Binder substitutions against a Pseudomonadota toxin

A tyrosine sits on a helix in the binding site of our target, a toxin from Pseudomonadota, in the company of charged side chains and an N-terminal strand. Every structure and outcome here is computed, a model's estimate of binding with no measurement behind it.

Target sequence: MTRNFKLTPVAKEDLRSIWIYSFQNWGEAQADKYVTEIYNRFEWLADNPQIGKQRDDVEQGYFCFMQGSHLIFYICEGADIHIIGVLHKSMDVLNYFDS

Starting minibinder, 85 residues: ENLSEEEEKERKISKIDEAIEVLEDENADKIDILIELYGVARILRSEGSNKLYELYLEEYPENGSEAARKFAINKLKKIKKKILQ

The predicted pose of the binder on its target:
């Protein structure tokens, strides 16, 4: 069975913001590399969905994994995962999901 | 959940068509394109194109956005044709 991941529109915008921030601070090559590394982690989490930390304190069924300076939040949907946010580790997680 | 062979084929074609649509959109920027190419890589792994975003990134700095987009479109169209056979 082939496992996949999906990105919410909000998660797509998170990736865009990360790329722009990284571009402004370290240039295009580093921005491309960093976002590609986050994407590769999405693939790895799709194959290993139980490895993330349960974050039921945020919402029932939420999982979290730290990649670099960002937290990847996802939920499990059958054999697939759904990436629901990519937050900088300094962000207020509860405020992010309530907003 | 298990998909039939036909349902999986239809899912692959749909993702390929969505990616081509974004690649042809003159308003799409680099990150819009990369997000779509990331999205198709996993679905297309069995078709030998699991790293199309890397090929796009290799083409982009040397030949620019238009050339990189055309390259990616051509690869996706070839994969689509192969799947439809």
């Amino acid at each position: 069975m082939t496992r996949n991941f999906k990105l919410t529109p909000v998660a797509k915008e998170d990736l865009r913001s990360i790329w722009i921030y990284s571009f402004q601070n370290w240039g295009e090559a580093q921005a491309d590399k960093y976002v590609t590394e986050i994407y590769n982690r999405f693939e790895w989490l799709a194959d290993n969905p139980q490895i993330g930390k349960q974050r039921d304190d945020v919402e029932q069924g939420y999982f979290c994994f730290m990649q670099g300076s960002h937290l990847i939040f996802y939920i499990c949907e059958g054999a697939d995962i759904h990436i629901i946010g990519v937050l900088h580790k300094s962000m207020d997680v509860l405020n992010y999901f309530d907003s | 959940e298990n998909l039939s062979e036909e349902e999986e084929k239809e899912r692959k074609i749909s993702k390929i068509d969505e990616a081509i649509e974004v690649l042809e959109d003159e308003n799409a920027d680099k990150i819009d394109i990369l997000i779509e190419l990331y999205g198709v890589a996993r679905i297309l792994r069995s078709e030998g194109s699991n790293k199309l975003y890397e090929l796009y990134l290799e083409e982009y700095p040397e030949n620019g956005s238009e050339a990189a987009r055309k390259f990616a479109i051509n690869k996706l169209k070839k994969i689509k044709k192969k799947i439809l056979q």

That tyrosine is target Y39, and Y38 on the binder's second helix lies against it. Binder I31 meets target R16 and W19, while binder R42 pairs with target D47. From here on, residues belong to the binder unless marked as the target's. Each design is made from the current lead and compared with it.

What follows from R to E at position 11, I to Y at 35, Y to V at 38 and N to G at 50?

Prediction: The design ranks about level, and the start remains the lead. The pose shifts. I35 touches only target K12, whereas Y35 also reaches target F5, K6, L7 and Y39. That broader packing may offset the loss of Y38's hydrogen bond to target T36.

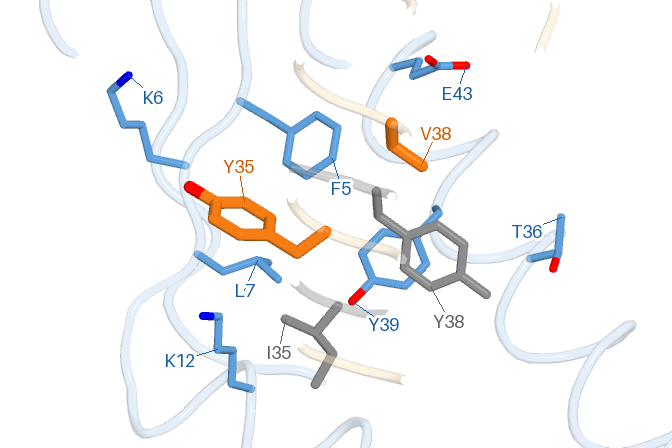
I to Y at 35 and Y to V at 38 near target F5 and Y39, with old side chains gray, new ones orange and target residues blue. The close-ups each come from a single predicted structure, whose polar contacts are dashed; a bond that most other predictions lack is treated as absent in the text.

What about N to Q at position 2, K to Q at 30, R to Q at 42 and R to W at 45?

Prediction: It ranks lower, with no reliable placement. In the lead, K30 pairs with target E28 and D32, and R42 with target D47. Neutral glutamines cannot form those salt bridges, a plausible cost.

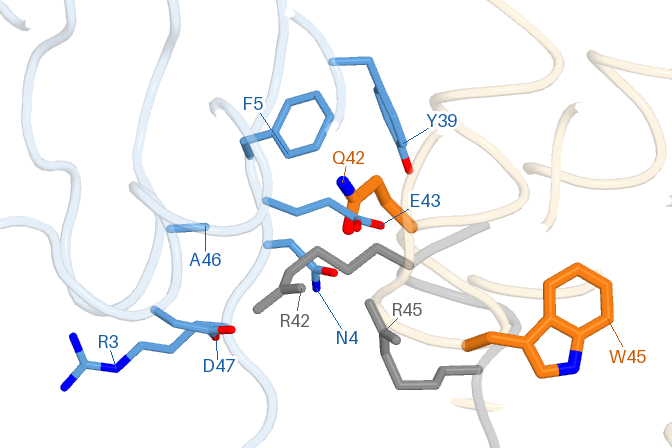
R to Q at 42 and R to W at 45, overlaid on the earlier pose near target E43 and D47.

How do D to A at position 29, E to Y at 36, I to T at 43 and Y to F at 53 fare?

Prediction: They rank lower, and the pose is uncertain. Alanine lacks the charge that pairs D29 with target R16, and phenylalanine lacks the hydroxyl for Y53's hydrogen bond to target N40. Either could matter.

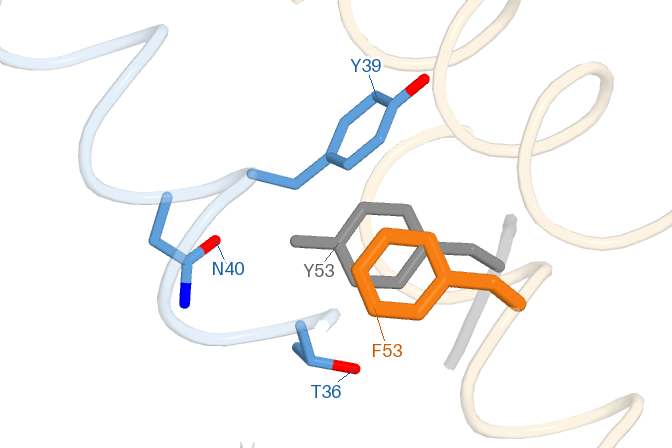
Y to F at 53 beside target T36, Y39 and N40.

Where do K to M at position 15, S to W at 46, P to F at 61 and I to V at 79 take us?

Prediction: This design ranks higher and becomes the current lead, carrying all four forward. None of the old residues holds a steady contact. Now M15 in the first helix meets target K6, W46 in the second covers target T2 and R3, and F61 in the third reaches target E28, while V79 stays clear. Hydrophobic side chains can lie along the carbon portions of polar ones, so wider packing probably helps, though no single substitution can be credited.

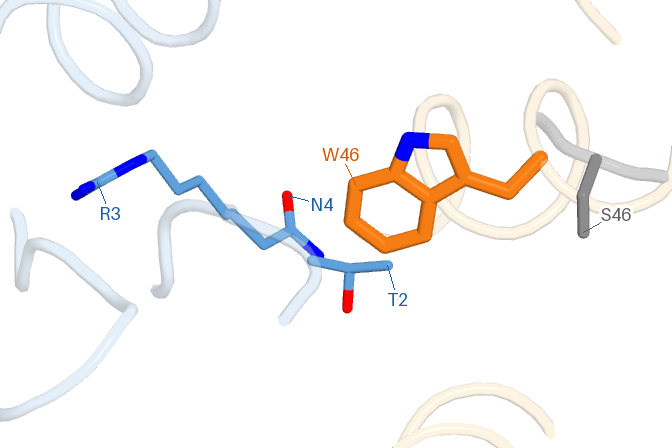
S to W at 46 beside target T2, R3 and N4.

What happens with L to W at position 3, Y to L at 38, R to Q at 42 and W to Y at 46?

Prediction: It ranks far lower, without a dependable pose. All four old residues touch the target. Likely losses include Y38's hydrogen bond to target T36 and R42's salt bridge to target D47.

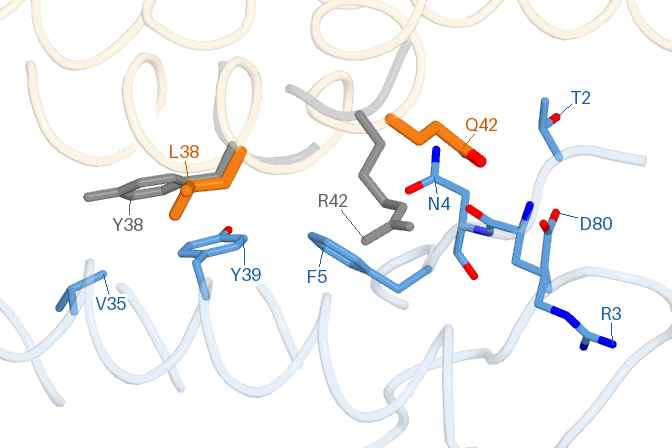
Y to L at 38 and R to Q at 42, overlaid on the earlier pose near target N4 and Y39.

And E to D at position 8, A to R at 41, R to T at 42 and L to Q at 57?

Prediction: The result ranks lower. R41 gains a salt bridge to target E43, and Q57 a hydrogen bond to target D32. However, T42 gives up arginine's links to target R3 and D47, and the shorter D8 only grazes target T2. The new contacts apparently fail to repay these losses.

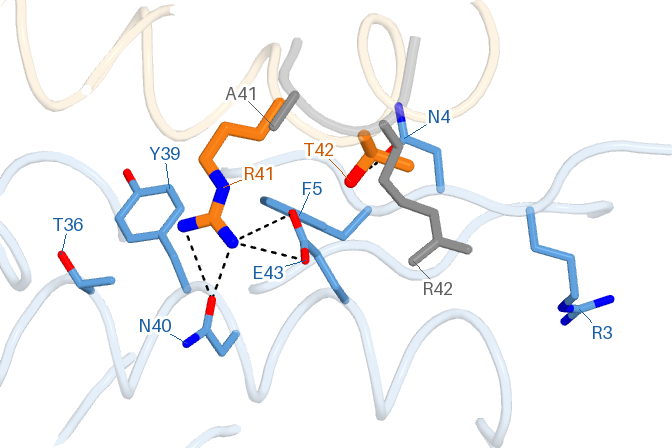
A to R at 41 and R to T at 42 near target N4, N40 and E43.

Does E to N at position 1 matter alone?

Prediction: The ranking is essentially unchanged, and the lead stays. E1 merely brushes target M1, G78 and A79, and N1 makes no lasting contact, so little seems at stake.

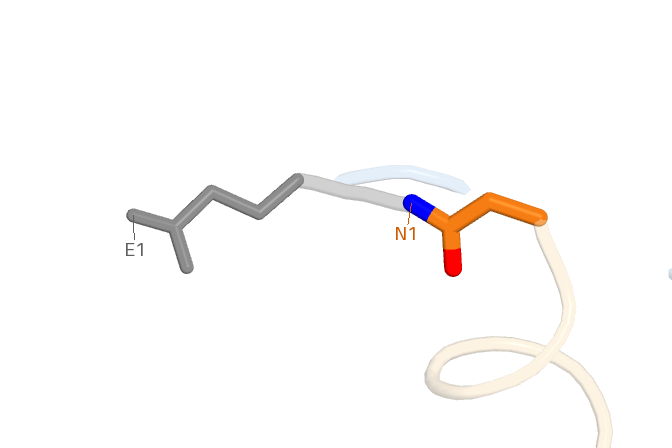
E to N at 1, with the old binder overlaid on the new pose.

What comes of E to Y at position 8, M to R at 15, D to W at 29 and A to Y at 41?

Prediction: This combination ranks lower. Y41 rests against target E43, but E8's hydrogen bond to target T2, M15's packing with target K6 and D29's salt bridge to target R16 disappear, probably outweighing that gain.

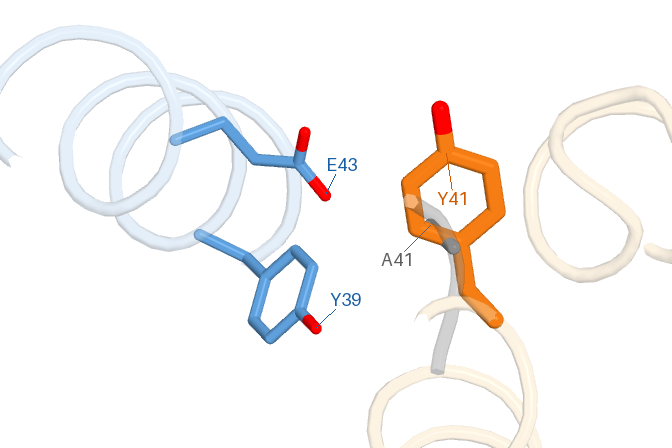
A to Y at 41 beside target Y39 and E43.

How about E to V at position 8, I to Y at 31, I to Q at 35 and Y to T at 53?

Prediction: It ranks far lower and cannot be placed reliably. The lead's isoleucines lie against target K12, R16 and W19. Those long carbon stems and the indole ring may suit compact hydrophobic partners better than bulky or polar ones.

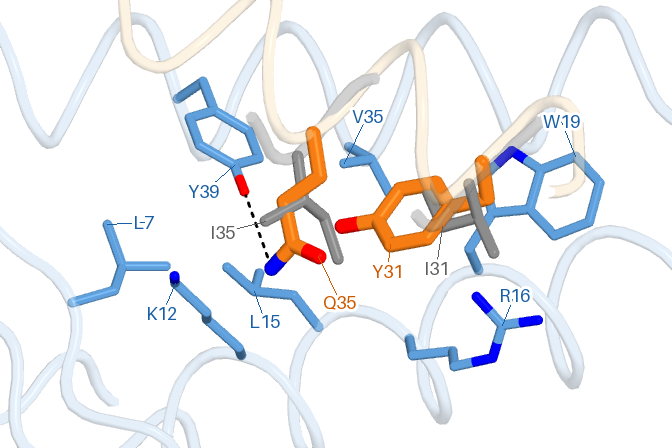
I to Y at 31 and I to Q at 35 near target K12, R16 and W19.

What does E to R at position 8 do by itself?

Prediction: The charge reversal ranks lower. The hydrogen bond to target T2 goes, as do R11's hydrogen bonds to that residue and L3's contact with target M1. E8 sits a helical turn from R11 and may help position it, whereas another arginine could repel it.

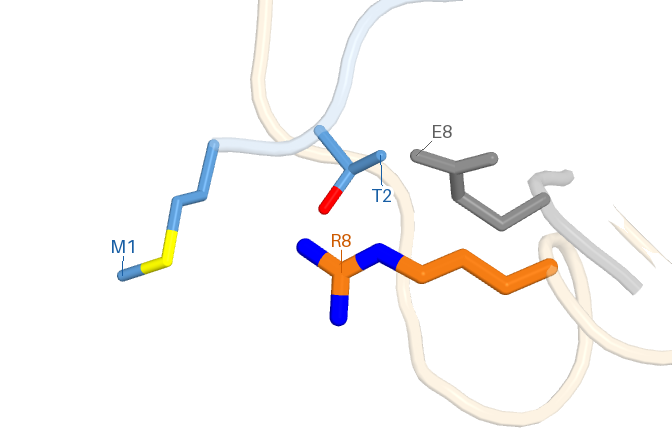
E to R at 8 near target M1 and T2.

What if we combine Y to V at position 38 with R to Y at 42?

Prediction: The pair ranks far lower, its pose unresolved. Valine cannot supply Y38's hydrogen bond to target T36, nor tyrosine R42's charge opposite target D47. Their separate costs are unknown.

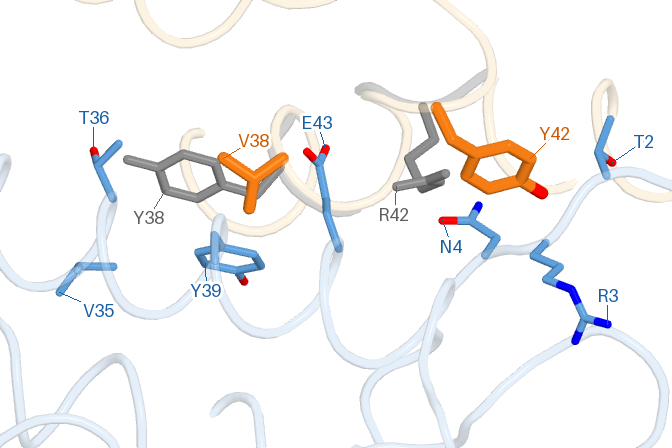
Y to V at 38 and R to Y at 42, overlaid on the earlier pose near target N4, T36 and Y39.

How does Y to V at position 56 compare?

Prediction: It ranks higher, and V56 joins the current lead. Neither side chain at this third-helix position steadily touches the target. Elsewhere, M15 gains target N4, I31 gains target I20 and I35 gains target R16, while L3 leaves target M1. The benefit appears indirect, perhaps through how the helices settle.

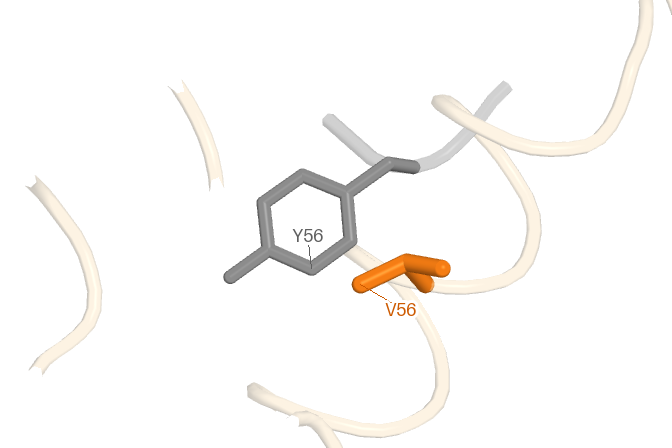
Y to V at 56, with no target residue close enough to show.

What should we expect from R to L at position 11, I to M at 31, E to V at 36 and R to A at 45?

Prediction: The design ranks far lower, with no trustworthy pose. In the lead, R11, E36 and R45 pair with target D80, K12 and E43 respectively. Removing their charges is a likely cause, although M31 may also disturb packing at target W19.

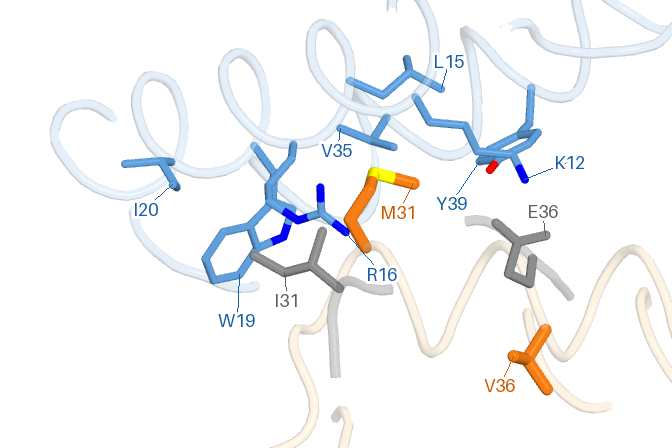
I to M at 31 and E to V at 36 near target K12, R16 and W19.

Where do A to V at position 41 and W to F at 46 land?

Prediction: They rank far lower, and placement is doubtful. Phenylalanine may cover target T2 and R3 less fully than tryptophan. Branched valine, less suited to helices than alanine, may also crowd target E43.

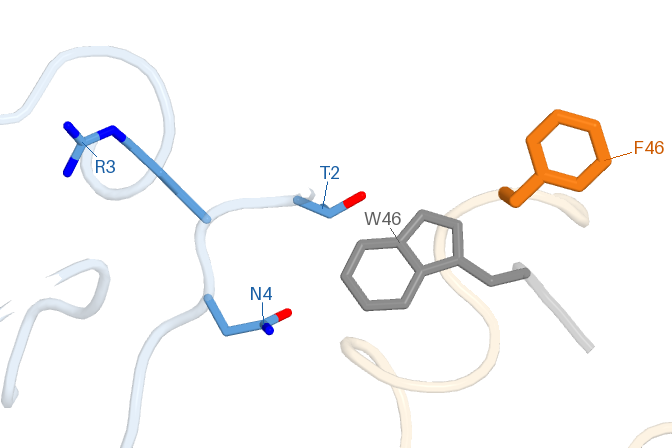
W to F at 46 beside target T2, R3 and N4.

What about Y to V at position 38 with S to L at 49?

Prediction: This ranks far lower, lacking a settled pose. Loop residue S49 has no stable target contact, so suspicion falls on losing Y38's hold on target T36 and Y39. The earlier design that tolerates V38 also carries Y35, which is absent here.

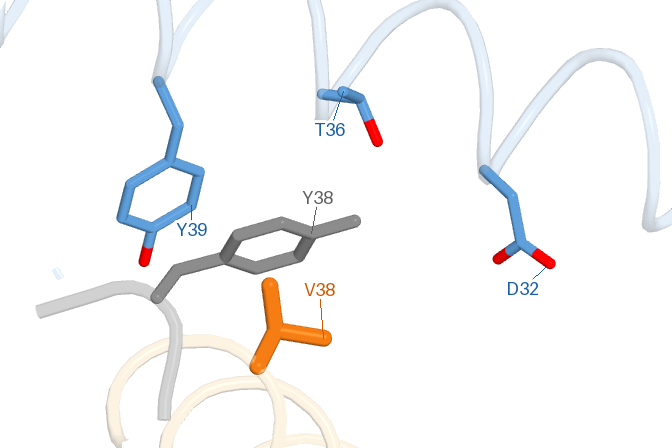
Y to V at 38, overlaid on the earlier pose near target T36 and Y39.

How do K to D at position 30 and R to E at 42 fare?

Prediction: They rank far lower, with no convincing placement. K30 and R42 pair with target E28 and D47. In the lead's pose, the replacements would set acid against acid, presumably turning attraction into repulsion.

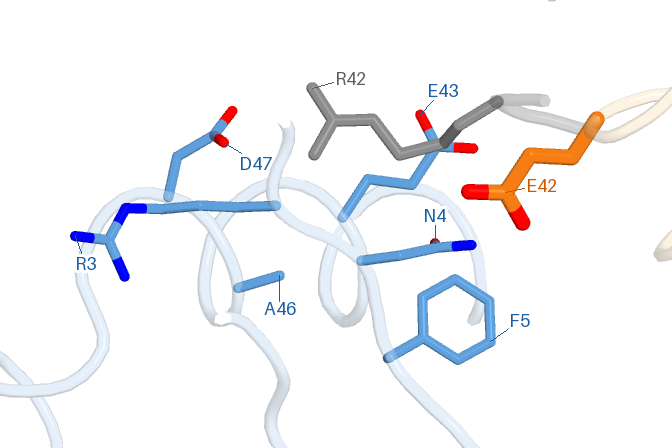
R to E at 42, overlaid on the earlier pose near target E43 and D47.

What happens when E to N at position 1 comes with L to M at 57?

Prediction: Together they rank higher, and both enter the current lead. N1 now rests against target M1, which E1 only skims, while neither residue at 57 makes steady contact. Since N1 alone leaves an earlier lead's ranking about unchanged, these contacts do not fully explain the gain.

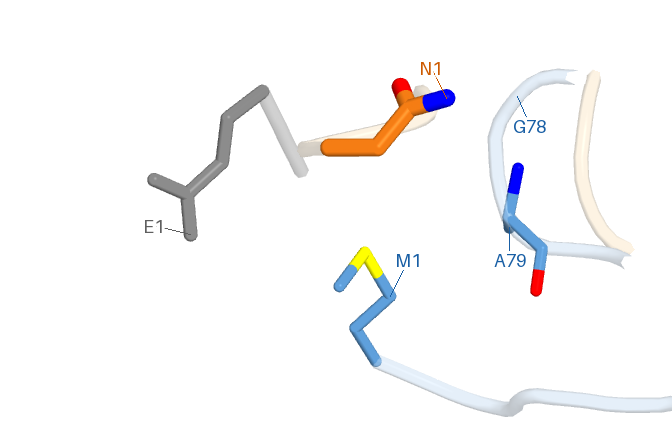
E to N at 1 near target M1, G78 and A79.

What follows from I to Y at position 35 and G to I at 39?

Prediction: The design ranks far lower. Y35 reaches target F5 and L7 but abandons I35's packing with target K12 and R16, and I39 only grazes target N4. M15 also loses target K6, and I31 loses target I20. The added bulk may lever the binder out of position.

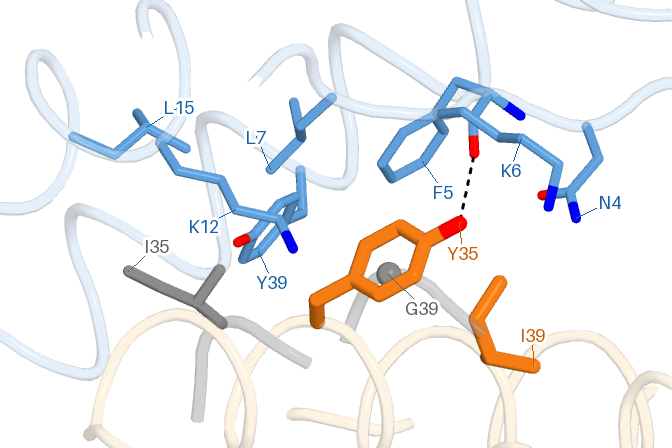
I to Y at 35 and G to I at 39 near target N4, F5 and L7.

And I to Y at position 35 with Y to V at 38?

Prediction: It ranks lower, so the lead stands. Y35 again hydrogen bonds to the backbone of target F5, while V38 keeps target Y39 but loses target T36. Packing with target K6, I20 and D80 also falls away. The pair is tolerated within the first set of substitutions, so it may conflict with contacts acquired since.

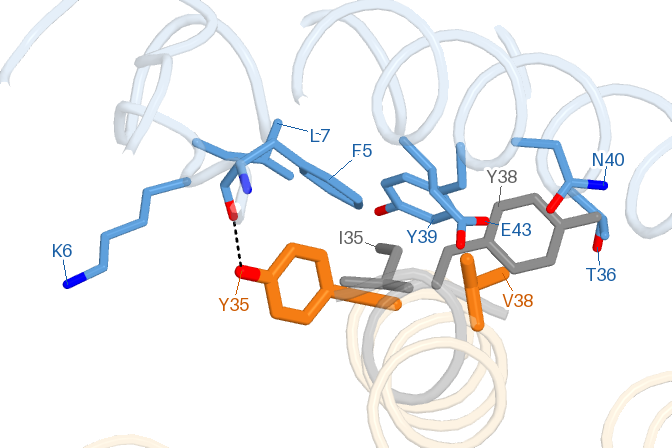
I to Y at 35 and Y to V at 38 near target F5, T36 and Y39, with the old binder overlaid on the new pose.

The best design overall therefore carries N1, M15, W46, V56, M57, F61 and V79. It ranks far higher than the start, and its interface is predicted with confidence.

Final sequence: NNLSEEEEKERKISMIDEAIEVLEDENADKIDILIELYGVARILRWEGSNKLYELVMEEYFENGSEAARKFAINKLKKVKKKILQ

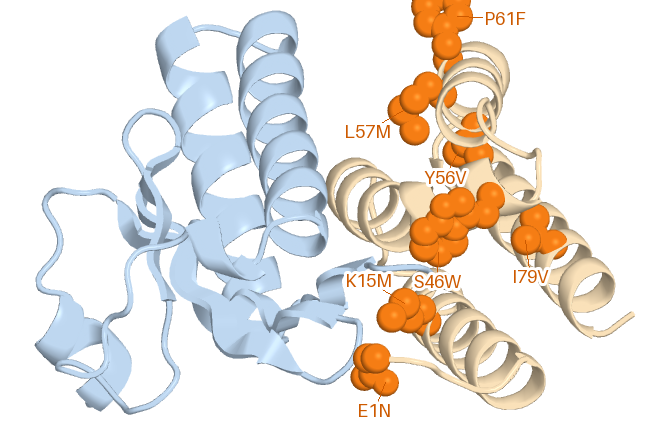
The final complex, target pale blue and binder pale orange, with side chains that differ from the start as orange spheres.

So what does this target want? The predictions favor a second helix with compact hydrophobic residues at 31 and 35 against target K12, R16, W19 and I20, tyrosine at 38 for target T36 and Y39, and tryptophan at 46 over target T2 and R3. Matching charges surround them: D29, D32 and E36 face target R16 and K12, while K30, R42 and R45 face target E28, D47 and E43. From the first helix, E8 and R11 hydrogen bond to target T2, R11 pairs with target D80, and M15 covers target N4 and K6.

The predictions disfavor removing or reversing those charges, shrinking 38 or 46, and adding bulk at 35 and 39 together. Most of this evidence comes from combined substitutions, so it speaks more firmly for the pattern than for any one residue.